Q: The target is a DUF1801 domain-containing protein from a Verrucomicrobiota bacterium, and the binder is an antibody Fv. Residues are numbered sequentially along each chain as shown.
Target: MNRDFESIFASLREILRRHSKNLTVTEDTPTRYTLNGGKHPTHKTPVDIAWIHIGKNYVSFHHMGVYGCERLRESLSPALKARMQGESCFNFKKPDEALFKELDQMTVHGFAAFRKAGHL
Starting design: VH: EVQLVESGGGLVQPGGSLRLSCAASGFTFSYSPTHWVRQAPGKGLEWVAYISHRSGYTYYADSVKGRFTISADTSKNTAYLQMNSLRAEDTAVYYCARNIIDDSGRYNALAYWGQGTLVTVSS VL: DIQMTQSPSSLSASVGDRVTITCRASQSFFVIVAWYQQKPGKAPKLLIYSNSTLYSGVPSRFSGSRSGTDFTLTISSLQPEDFATYYCQQTMIRYSLTFGQGTKVEIK

Modelled complex:
């Protein structure tokens, strides 16, 4: 395992863990961390809303509240946008404290968007 | 060089059963899900079912719930679709398909497809 | 399940035309789209995944985009090999993976 990947994963996991009140942790392994508790518009069981995965080439951070909120995505710094794949996934090969701090704030706002839309 | 080969299609009477197989080759076992997708003659694609090999979760389209069961034998690198209580509207070419594998891990884009096996449900 | 309404159901176009196909989803938070091409008698082929990511080996004239609940496949300059039926699909894991109804692209 890449030592940087382990460090990145730990930092990202702490971001999600800090904001996990009233959510369910459905994966919590050395390489995966998943928050569940979303209210899907047609699916009756709670859904995954944010997760982290150590992959082959990078560590991925995913947030579905960010996916649903274009204004939040557009507000991100150019540096954080450069890590973005699609509209909800952020990929990291190296630790970056400044980007992780921004990601933490984005996470708060993404969950707020999810709540405002009735999906939490 | 991934290959998926479906088998088990054929002619069956309404109310009958068939078991389809999807053998993967040129491919080491991965956690990517296996799907069945069908296409009635002259019609569009209809997703039928998938199985997550990582979690064992299965999901079915409403049109087949209670009649079809998806399963897998990872030691044989093979997935199955058990089809019971077959109806004329189940007549279709049945494809197996597997997800693209990327580091994001959550999307069911179907990168690998078999050639299909025809199931005809007719008296 | 999330409804995927694909339009148009068919279109006629000439080689060199710009072609646009749209899928509309019933909501925005849980829909991530893939696009497929299918020729008669053949299995579908993946073109685009995660709304806009080009699958390996797919020509760059194909592109995908999203605006809210509208998902678009664009062929910038239609080629003879592009006459086929195209499908969108909702691809978020652990849910019903609904296809659009299909769009047949025919030569003029």
């Amino acid at each position: 395992m890449n030592r940087d990947f382990e460090s990145i994963f730990a930092s990202l996991r702490e971001i999600l863990r800090r904001h996990s009140k009233n959510l369910t942790v459905t994966e919590d392994t050395p390489t995966r961390y998943t928050l569940n508790g979303g209210k899907h518009p047609t699916h009756k069981t709670p859904v995954d809303i944010a997760w982290i995965h150590i992959g082959k080439n990078y560590v991925s951070f995913h947030h579905m509240g960010v996916y649903g909120c274009e204004r939040l995505r557009e507000s991100l710094s150019p540096a954080l946008k450069a890590r973005m794949q699609g509209e909800s996934c952020f990929n990291f090969k190296k630790p970056d404290e400044a980007l992780f701090k921004e990601l933490d704030q984005m996470t708060v706002h993404g969950f707020a968007a999810f709540r405002k839309a009735g999906h939490l | 060089e991934v290959q998926l080969v479906e088998s088990g299609g054929g002619l069956v009477q309404p109310g009958g059963s068939l078991r389809l197989s999807c053998a993967a080759s040129g491919f080491t076992f991965s956690y990517s899900p296996t799907h069945w997708v069908r296409q009635a003659p002259g019609k569009g694609l209809e997703w039928v079912a998938y199985i997550s090999h990582r979690s064992g979760y299965t999901y079915y389209a409403d049109s087949v719930k209670g009649r079809f069961t998806i399963s897998a034998d990872t030691s044989k690198n093979t997935a199955y679709l058990q089809m019971n209580s077959l109806r004329a509207e189940d007549t279709a070419v049945y494809y197996c398909a597997r997800n693209i594998i990327d580091d994001s891990g959550r999307y069911n884009a179907l990168a690998y497809w078999g050639q299909g096996t025809l199931v005809t449900v007719s008296s | 399940d999330i409804q995927m309404t694909q339009s148009p159901s068919s279109l006629s176009a000439s080689v060199g035309d710009r072609v646009t196909i749209t899928c509309r989803a019933s909501q925005s938070f849980f829909v991530i789209v893939a696009w497929y091409q299918q020729k008669p008698g053949k299995a579908p082929k993946l073109l685009i995944y995660s709304n806009s990511t080009l699958y390996s080996g797919v020509p760059s004239r194909f592109s995908g985009s999203r605006s809210g609940t509208d998902f678009t496949l664009t062929i910038s300059s239609l080629q003879p090999e592009d006459f086929a039926t195209y499908y969108c699909q909702q691809t978020m894991i652990r849910y019903s993976l609904t296809f659009g109804q299909g769009t047949k692209v025919e030569i003029k």
How does this design sit?

A: Both chains share the work. Heavy-chain Arg106 forms salt bridges with the target's Glu27 and Asp48, while heavy-chain Asp103 reaches the target's His53 and the loop around Lys56 and Asn57. Light-chain Phe29 and Phe30 cover a greasy area including the target's Phe114, and light-chain Asn51 and Arg66 hold the target's Tyr67 and Glu87. Poses and binding effects alike are calculated here; none has been measured.

Q: What does the heavy-chain swap arginine 106 to lysine do?

A: Arg106 bridges the target's Glu27 and Asp48, hydrogen-bonds to Thr34 and packs against Trp51, with the like-charged Arg32 nearby. Predicted binding is unchanged, so the starting design remains the parent. Lys106 keeps both salt bridges and Trp51 but loses the Thr34 bond. Probably the retained positive charge matters most.

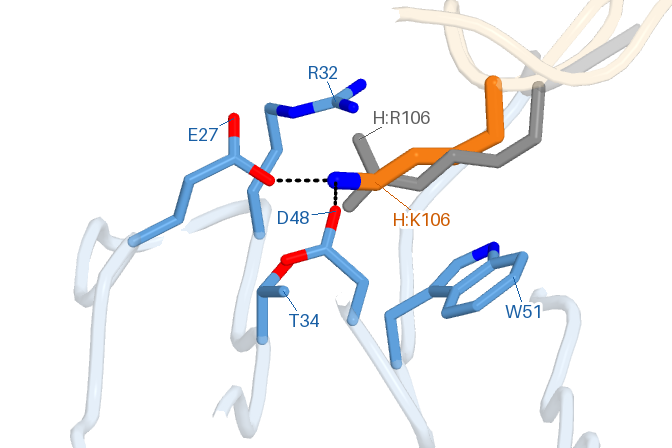
Heavy-chain arginine 106 to lysine, old side chain gray and new one orange, near the target's Glu27, Arg32, Thr34, Asp48 and Trp51 in blue. These views use one predicted model apiece and draw its polar contacts as dashes; the text follows the consensus of the predictions, so the two can differ.

Q: And that same swap together with light-chain phenylalanine 29 to isoleucine?

A: Phe29 lies against the target's Gly65, Gly68, Phe114, Ala117 and His119. The pair is favored by the calculation, and both swaps carry forward into a new parent. Ile29 keeps only His119, yet the whole pose shifts, and heavy-chain Ser104 gains a backbone hydrogen bond to the target's Arg32. Lysine alone changed little, so the gain likely involves Ile29 or the combination, though no variant isolates it.

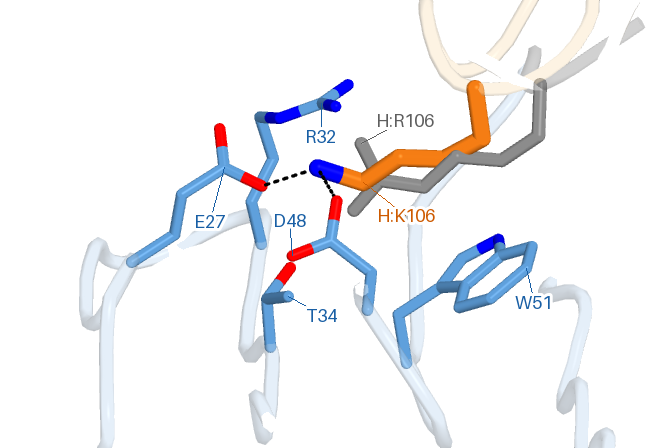
Heavy-chain arginine 106 to lysine in the paired variant, with the target's Glu27, Arg32, Thr34, Asp48 and Trp51.

Q: Next, heavy-chain tyrosine 107 to leucine?

A: Tyr107 packs against the target's Trp51 and His62 and hydrogen-bonds to His62 and Ser88. The leucine variant is predicted to bind more tightly and becomes the parent. Leu107 itself touches only Trp51, but contacts appear elsewhere, including light-chain Thr53 bonding to the backbone of the target's Gly86. A greasy side chain plausibly suits Trp51, although the direct contacts alone don't explain the gain.

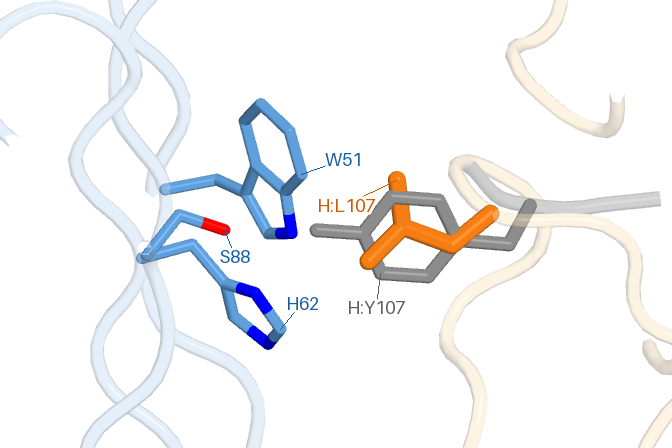
Heavy-chain tyrosine 107 to leucine beside the target's Trp51, His62 and Ser88.

Q: Would heavy-chain leucine 107 to phenylalanine, with light-chain leucine 97 to valine, change things?

A: Leu107 rests on the target's Trp51; light-chain Leu97 has no steady target contact. The calculation puts this variant level with the parent, which stays. Phe107 adds His62, while light-chain Tyr49 and Thr53 lose their holds on Gln85 and Gly86. These shifts may offset one another.

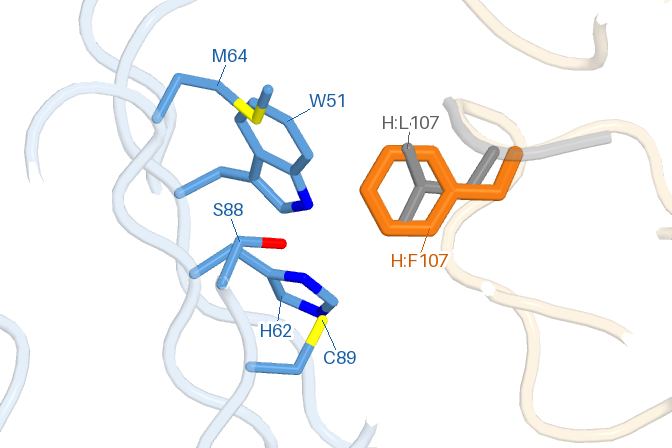
Heavy-chain leucine 107 to phenylalanine near the target's Trp51, His62, Met64, Ser88 and Cys89.

Q: What about heavy-chain isoleucine 101 to glutamate?

A: Ile101 packs against the target's Lys56. The swap is computed to be neutral, and the parent is kept. Glu101 forms a salt bridge with Lys56, as opposite charges allow, but the light-chain contacts with Gln85 and Gly86 disappear, which may cancel any benefit.

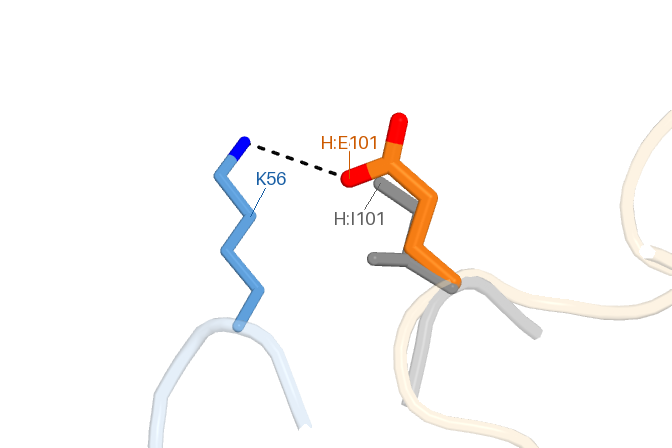
Heavy-chain isoleucine 101 to glutamate facing the target's Lys56.

Q: Now two light-chain swaps: phenylalanine 30 to tryptophan and arginine 94 to lysine?

A: Phe30 packs against the target's His40, Pro41, Val47, Met64 and Phe114, while Arg94 only grazes Asp48. This variant ranks better, and both swaps enter the parent. Trp30 gives up Pro41 but reaches Gly38, Lys39 and Ile49; Lys94 has no steady contact. The larger aromatic surface is a likely contributor, though the two swaps arrive together.

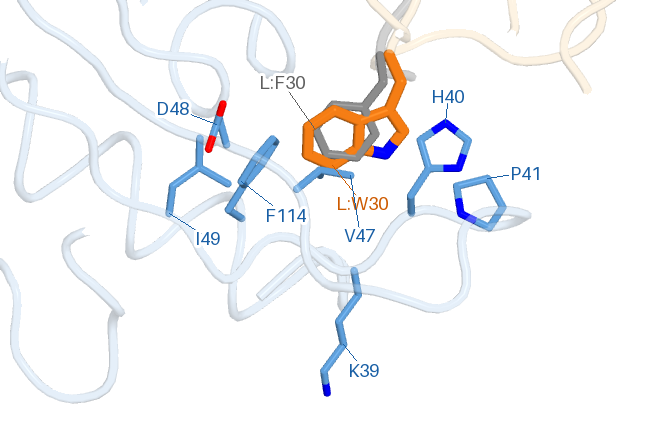
Light-chain phenylalanine 30 to tryptophan among the target's Lys39, His40, Pro41, Val47, Asp48, Ile49 and Phe114.

Q: Suppose light-chain tryptophan 30 returns to phenylalanine while heavy-chain isoleucine 101 becomes glutamate?

A: Trp30 spans the target's surface from Gly38 to Phe114, and Ile101 sits on Lys56. The pair is strongly disfavored by the calculation, so the parent stands. Glu101 again bridges Lys56, and Phe30 recovers Pro41 but loses Gly38, Lys39 and Ile49. Less aromatic coverage may contribute, but the drop can't be assigned to either swap from this variant.

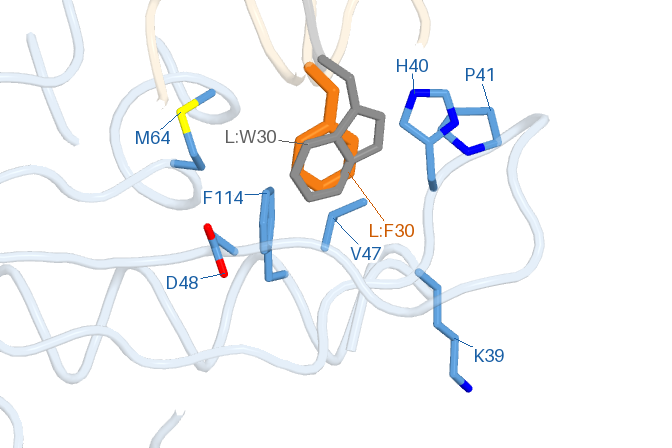
Light-chain tryptophan 30 to phenylalanine near the target's Lys39, His40, Pro41, Val47, Asp48, Met64 and Phe114.

Q: And light-chain tryptophan 30 to phenylalanine by itself?

A: The parent's Trp30 has the same broad footprint, including the target's Gly38 and Lys39. Alone, the swap is predicted to bind more weakly, and the parent is retained. Phe30 keeps His40, Val47, Ile49, Met64 and Phe114 but misses Gly38 and Lys39. The smaller ring probably covers less of the target.

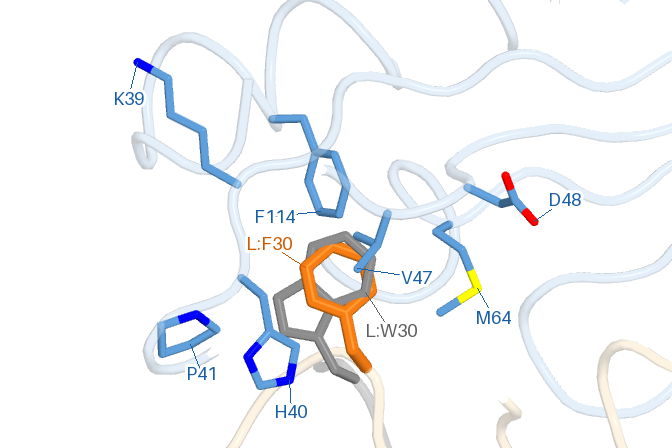
Light-chain tryptophan 30 to phenylalanine as a single swap, with the target's Lys39, His40, Pro41, Val47, Asp48, Met64 and Phe114.

Q: What follows from heavy-chain isoleucine 100 to aspartate plus aspartate 103 to serine?

A: Ile100 has no steady target contact, and Asp103 now only brushes the target's His53. Predicted binding is reduced, leaving the parent in place. The new residues touch no more than the old ones did, but neighboring Asp102 loses contacts with Lys56 and Asn57. The swaps may disturb the loop indirectly; this pair doesn't say which is responsible.

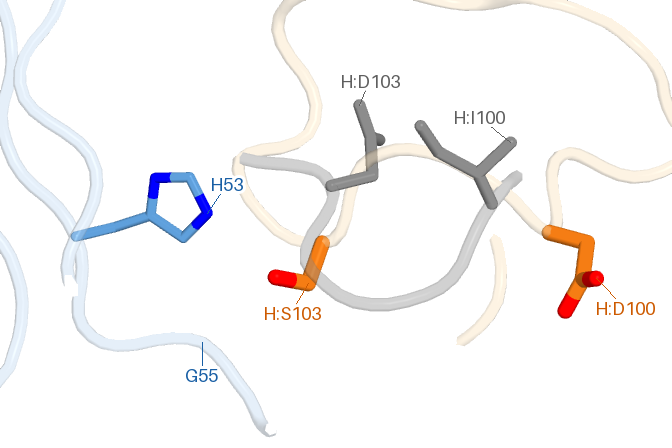
Heavy-chain isoleucine 100 to aspartate and aspartate 103 to serine, with the target's His53 and Gly55.

Q: How about heavy-chain isoleucine 101 to methionine with light-chain isoleucine 32 to serine?

A: Ile101 packs against the target's Lys56, and Ile32 against Met64 and Tyr67. This variant ranks much worse, so neither swap is kept. Met101 has no steady contact, and Ser32 scarcely meets Tyr67. Losing greasy surface at position 32 is a plausible cause, but the two effects aren't separated.

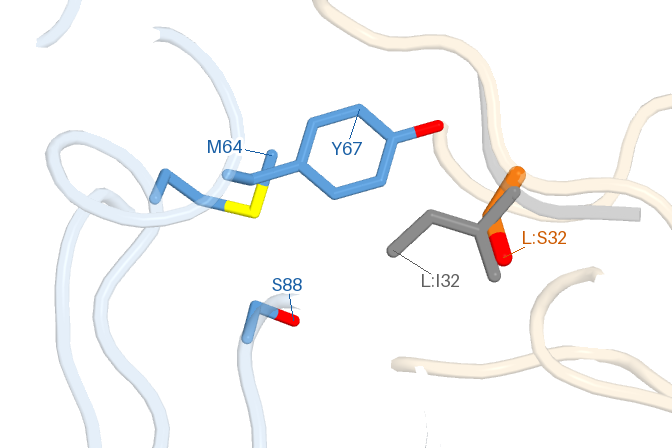
Light-chain isoleucine 32 to serine near the target's Met64, Tyr67 and Ser88.

Q: Try heavy-chain leucine 107 to phenylalanine again, this time with light-chain methionine 92 to aspartate?

A: Leu107 packs against the target's Trp51 and His62; Met92 packs against Trp51 and Met64. The combination is computed to be unfavorable, and the parent holds. Phe107 touches Trp51 and Met64, while Asp92 turns to His40 and His43, with hydrogen bonds to both. Putting a charge where methionine met greasy residues may cost more than those bonds return, but the swaps remain entangled.

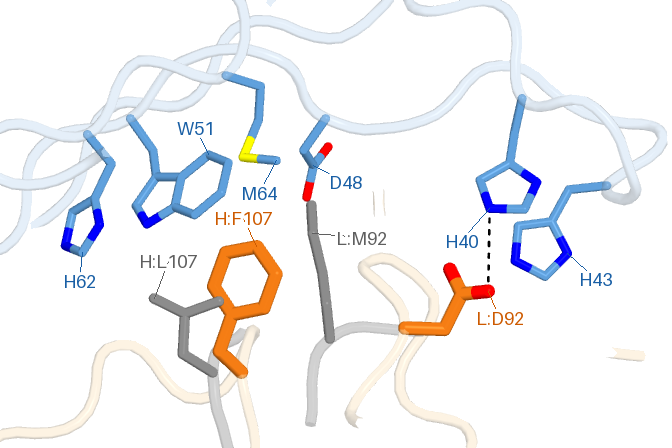
Heavy-chain leucine 107 to phenylalanine and light-chain methionine 92 to aspartate, with the target's His40, His43, Asp48, Trp51, His62 and Met64.

Q: What if heavy-chain aspartate 103 to serine is made alone?

A: Asp103 makes only slight contact with the target's His53. Even so, the swap ranks worse, and the parent continues. Ser103 grazes His53 just as lightly, while Leu107 loses His62 and light-chain Thr53 loses its bond to the Gly86 backbone. The direct contacts don't explain the result; the lost negative charge may matter.

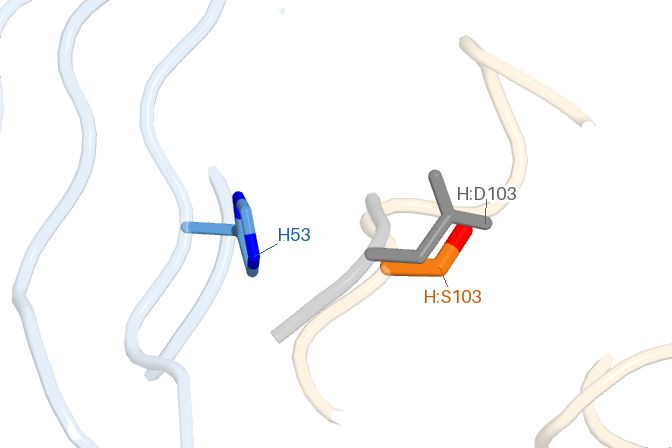
Heavy-chain aspartate 103 to serine beside the target's His53.

Q: Light-chain tryptophan 30 to phenylalanine once more, now with heavy-chain tyrosine 57 to threonine?

A: Trp30 has its wide aromatic footprint; Tyr57 has no steady target contact. Predicted binding is about equal to the parent's, which is retained. Phe30 regains the target's Pro41 but loses Gly38, Lys39 and Ile49, and Thr57 still touches nothing steadily. The contacts don't explain why this pair escapes the penalty predicted for phenylalanine alone, so tryptophan's advantage looks less certain.

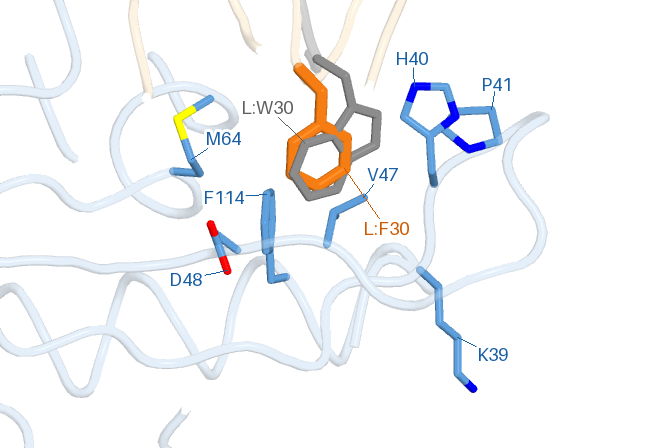
Light-chain tryptophan 30 to phenylalanine in the variant with threonine 57, near the target's Lys39, His40, Pro41, Val47, Asp48, Met64 and Phe114.

Q: And heavy-chain aspartate 102 to threonine with serine 104 to tyrosine?

A: Asp102 is a hub: it packs along the target's Gly55 to Tyr58, bonds to Asn57 and to the backbones of Lys56 and Asn57, and uses its own backbone to bond His53. Ser104 bonds to Arg32 and Trp51. The pair is predicted to bind far more weakly, so the parent survives. Thr102 just skims His53, and Tyr104 moves to His62, Gln85 and Cys89. Losing aspartate's charge and hydrogen bonds is a likely factor, though tyrosine's bulk may share the blame.

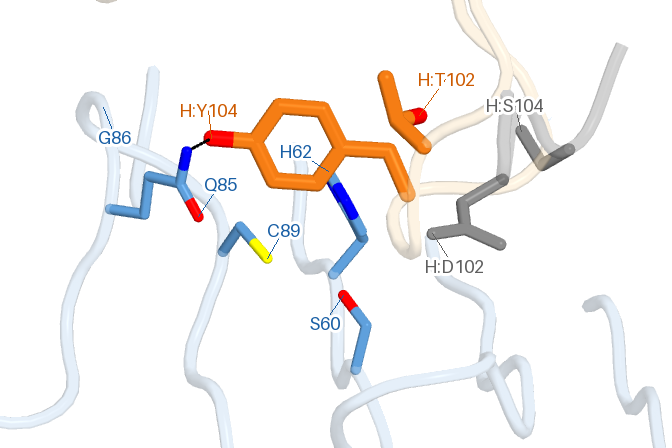
Heavy-chain aspartate 102 to threonine and serine 104 to tyrosine, the old binder laid onto the new pose, with the target's Ser60, His62, Gln85, Gly86 and Cys89.

Q: Two light-chain swaps next: isoleucine 29 to leucine and methionine 92 to histidine?

A: Ile29 packs against the target's Phe114 and His119, and Met92 against Trp51 and Met64. The calculation sees no real difference, and the parent remains. Leu29 keeps both partners; His92 keeps Trp51 but drops Met64. Leucine is similar to isoleucine in size and greasiness, which fits the result.

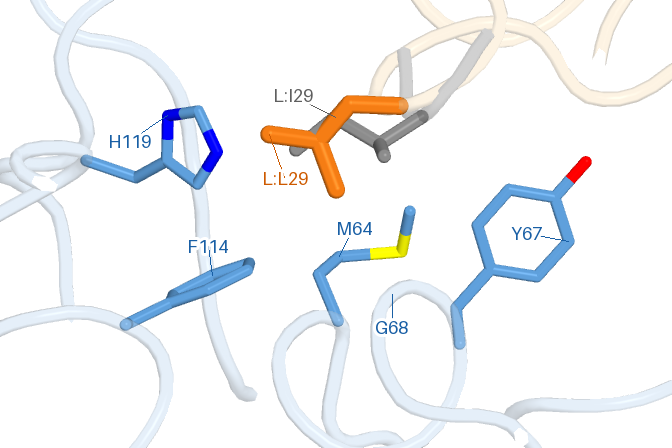
Light-chain isoleucine 29 to leucine near the target's Met64, Tyr67, Gly68, Phe114 and His119.

Q: What about light-chain isoleucine 29 to asparagine and tryptophan 30 to methionine?

A: Ile29 rests on the target's Phe114 and His119, beside broad-reaching Trp30. The pair ranks much worse and is dropped. The model can't place the new side chains reliably, so their contacts are unknown. Replacing a greasy residue with a polar one and removing an aromatic ring could both hurt.

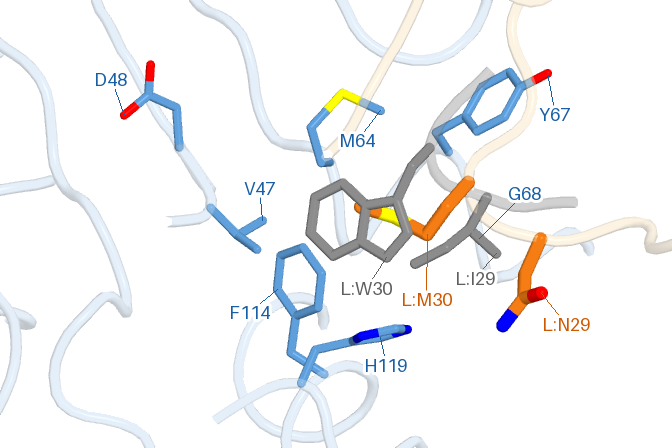
Light-chain isoleucine 29 to asparagine and tryptophan 30 to methionine, with the target's Val47, Asp48, Met64, Tyr67, Gly68, Phe114 and His119.

Q: Finally, light-chain asparagine 51 to isoleucine?

A: Asn51 hydrogen-bonds to the target's Tyr67 and Glu87. The swap is disfavored by the calculation, and the parent is unchanged. Ile51 packs against Tyr67 but can't replace those side-chain hydrogen bonds, the likely reason for the loss.

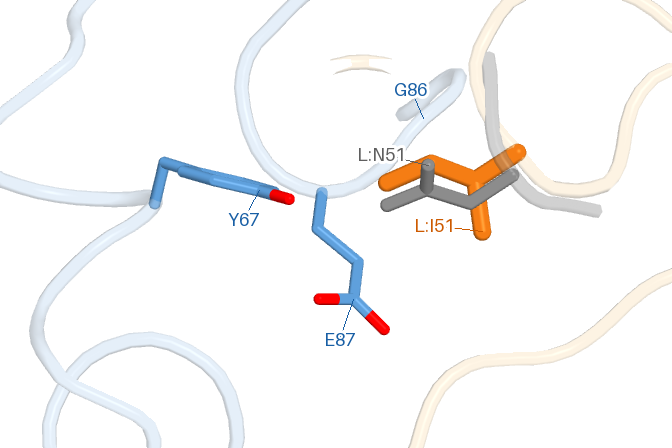
Light-chain asparagine 51 to isoleucine near the target's Tyr67, Gly86 and Glu87.

Q: Which design is best overall?

A: The last parent, predicted to bind far more tightly than the start. It carries heavy-chain Lys106 and Leu107 and light-chain Ile29, Trp30 and Lys94.
Best design: VH: EVQLVESGGGLVQPGGSLRLSCAASGFTFSYSPTHWVRQAPGKGLEWVAYISHRSGYTYYADSVKGRFTISADTSKNTAYLQMNSLRAEDTAVYYCARNIIDDSGKLNALAYWGQGTLVTVSS VL: DIQMTQSPSSLSASVGDRVTITCRASQSIWVIVAWYQQKPGKAPKLLIYSNSTLYSGVPSRFSGSRSGTDFTLTISSLQPEDFATYYCQQTMIKYSLTFGQGTKVEIK

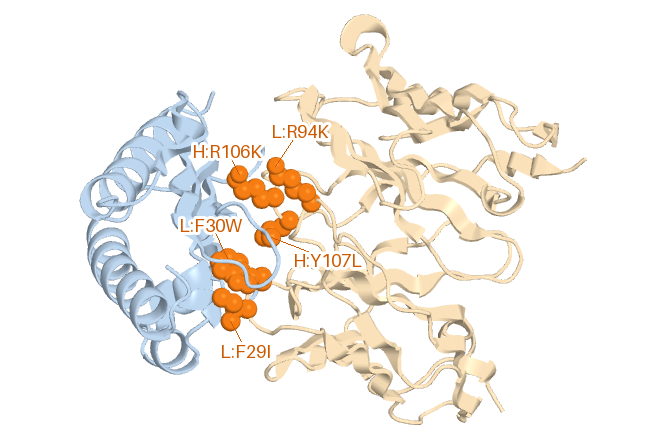
The whole final complex, target pale blue and binder pale orange, with side chains that differ from the start as orange spheres.

Q: So what does this target want from a binder?

A: The predictions favor a heavy-chain loop with a positive residue at 106 for Glu27 and Asp48, where arginine and lysine perform alike. They favor leucine over tyrosine at 107, against Trp51; phenylalanine there has been tried only in company, with mixed results. Aspartate is worth keeping at 103, and probably at 102, where the evidence comes from a double swap. At 101, glutamate alone is neutral.

On the light chain, position 30 wants a broad aromatic, with tryptophan favored over phenylalanine in the direct comparison but not in every pairing. Positions 29 and 32 appear to suit greasy side chains, and 51 needs asparagine's hydrogen bonding to Tyr67 and Glu87. At 92, methionine or histidine seems acceptable, while aspartate is doubtful. Avoid trading greasy contacts for small or polar groups near Met64 and Phe114, and don't assume a new salt bridge or hydrogen bond will repay contacts lost elsewhere.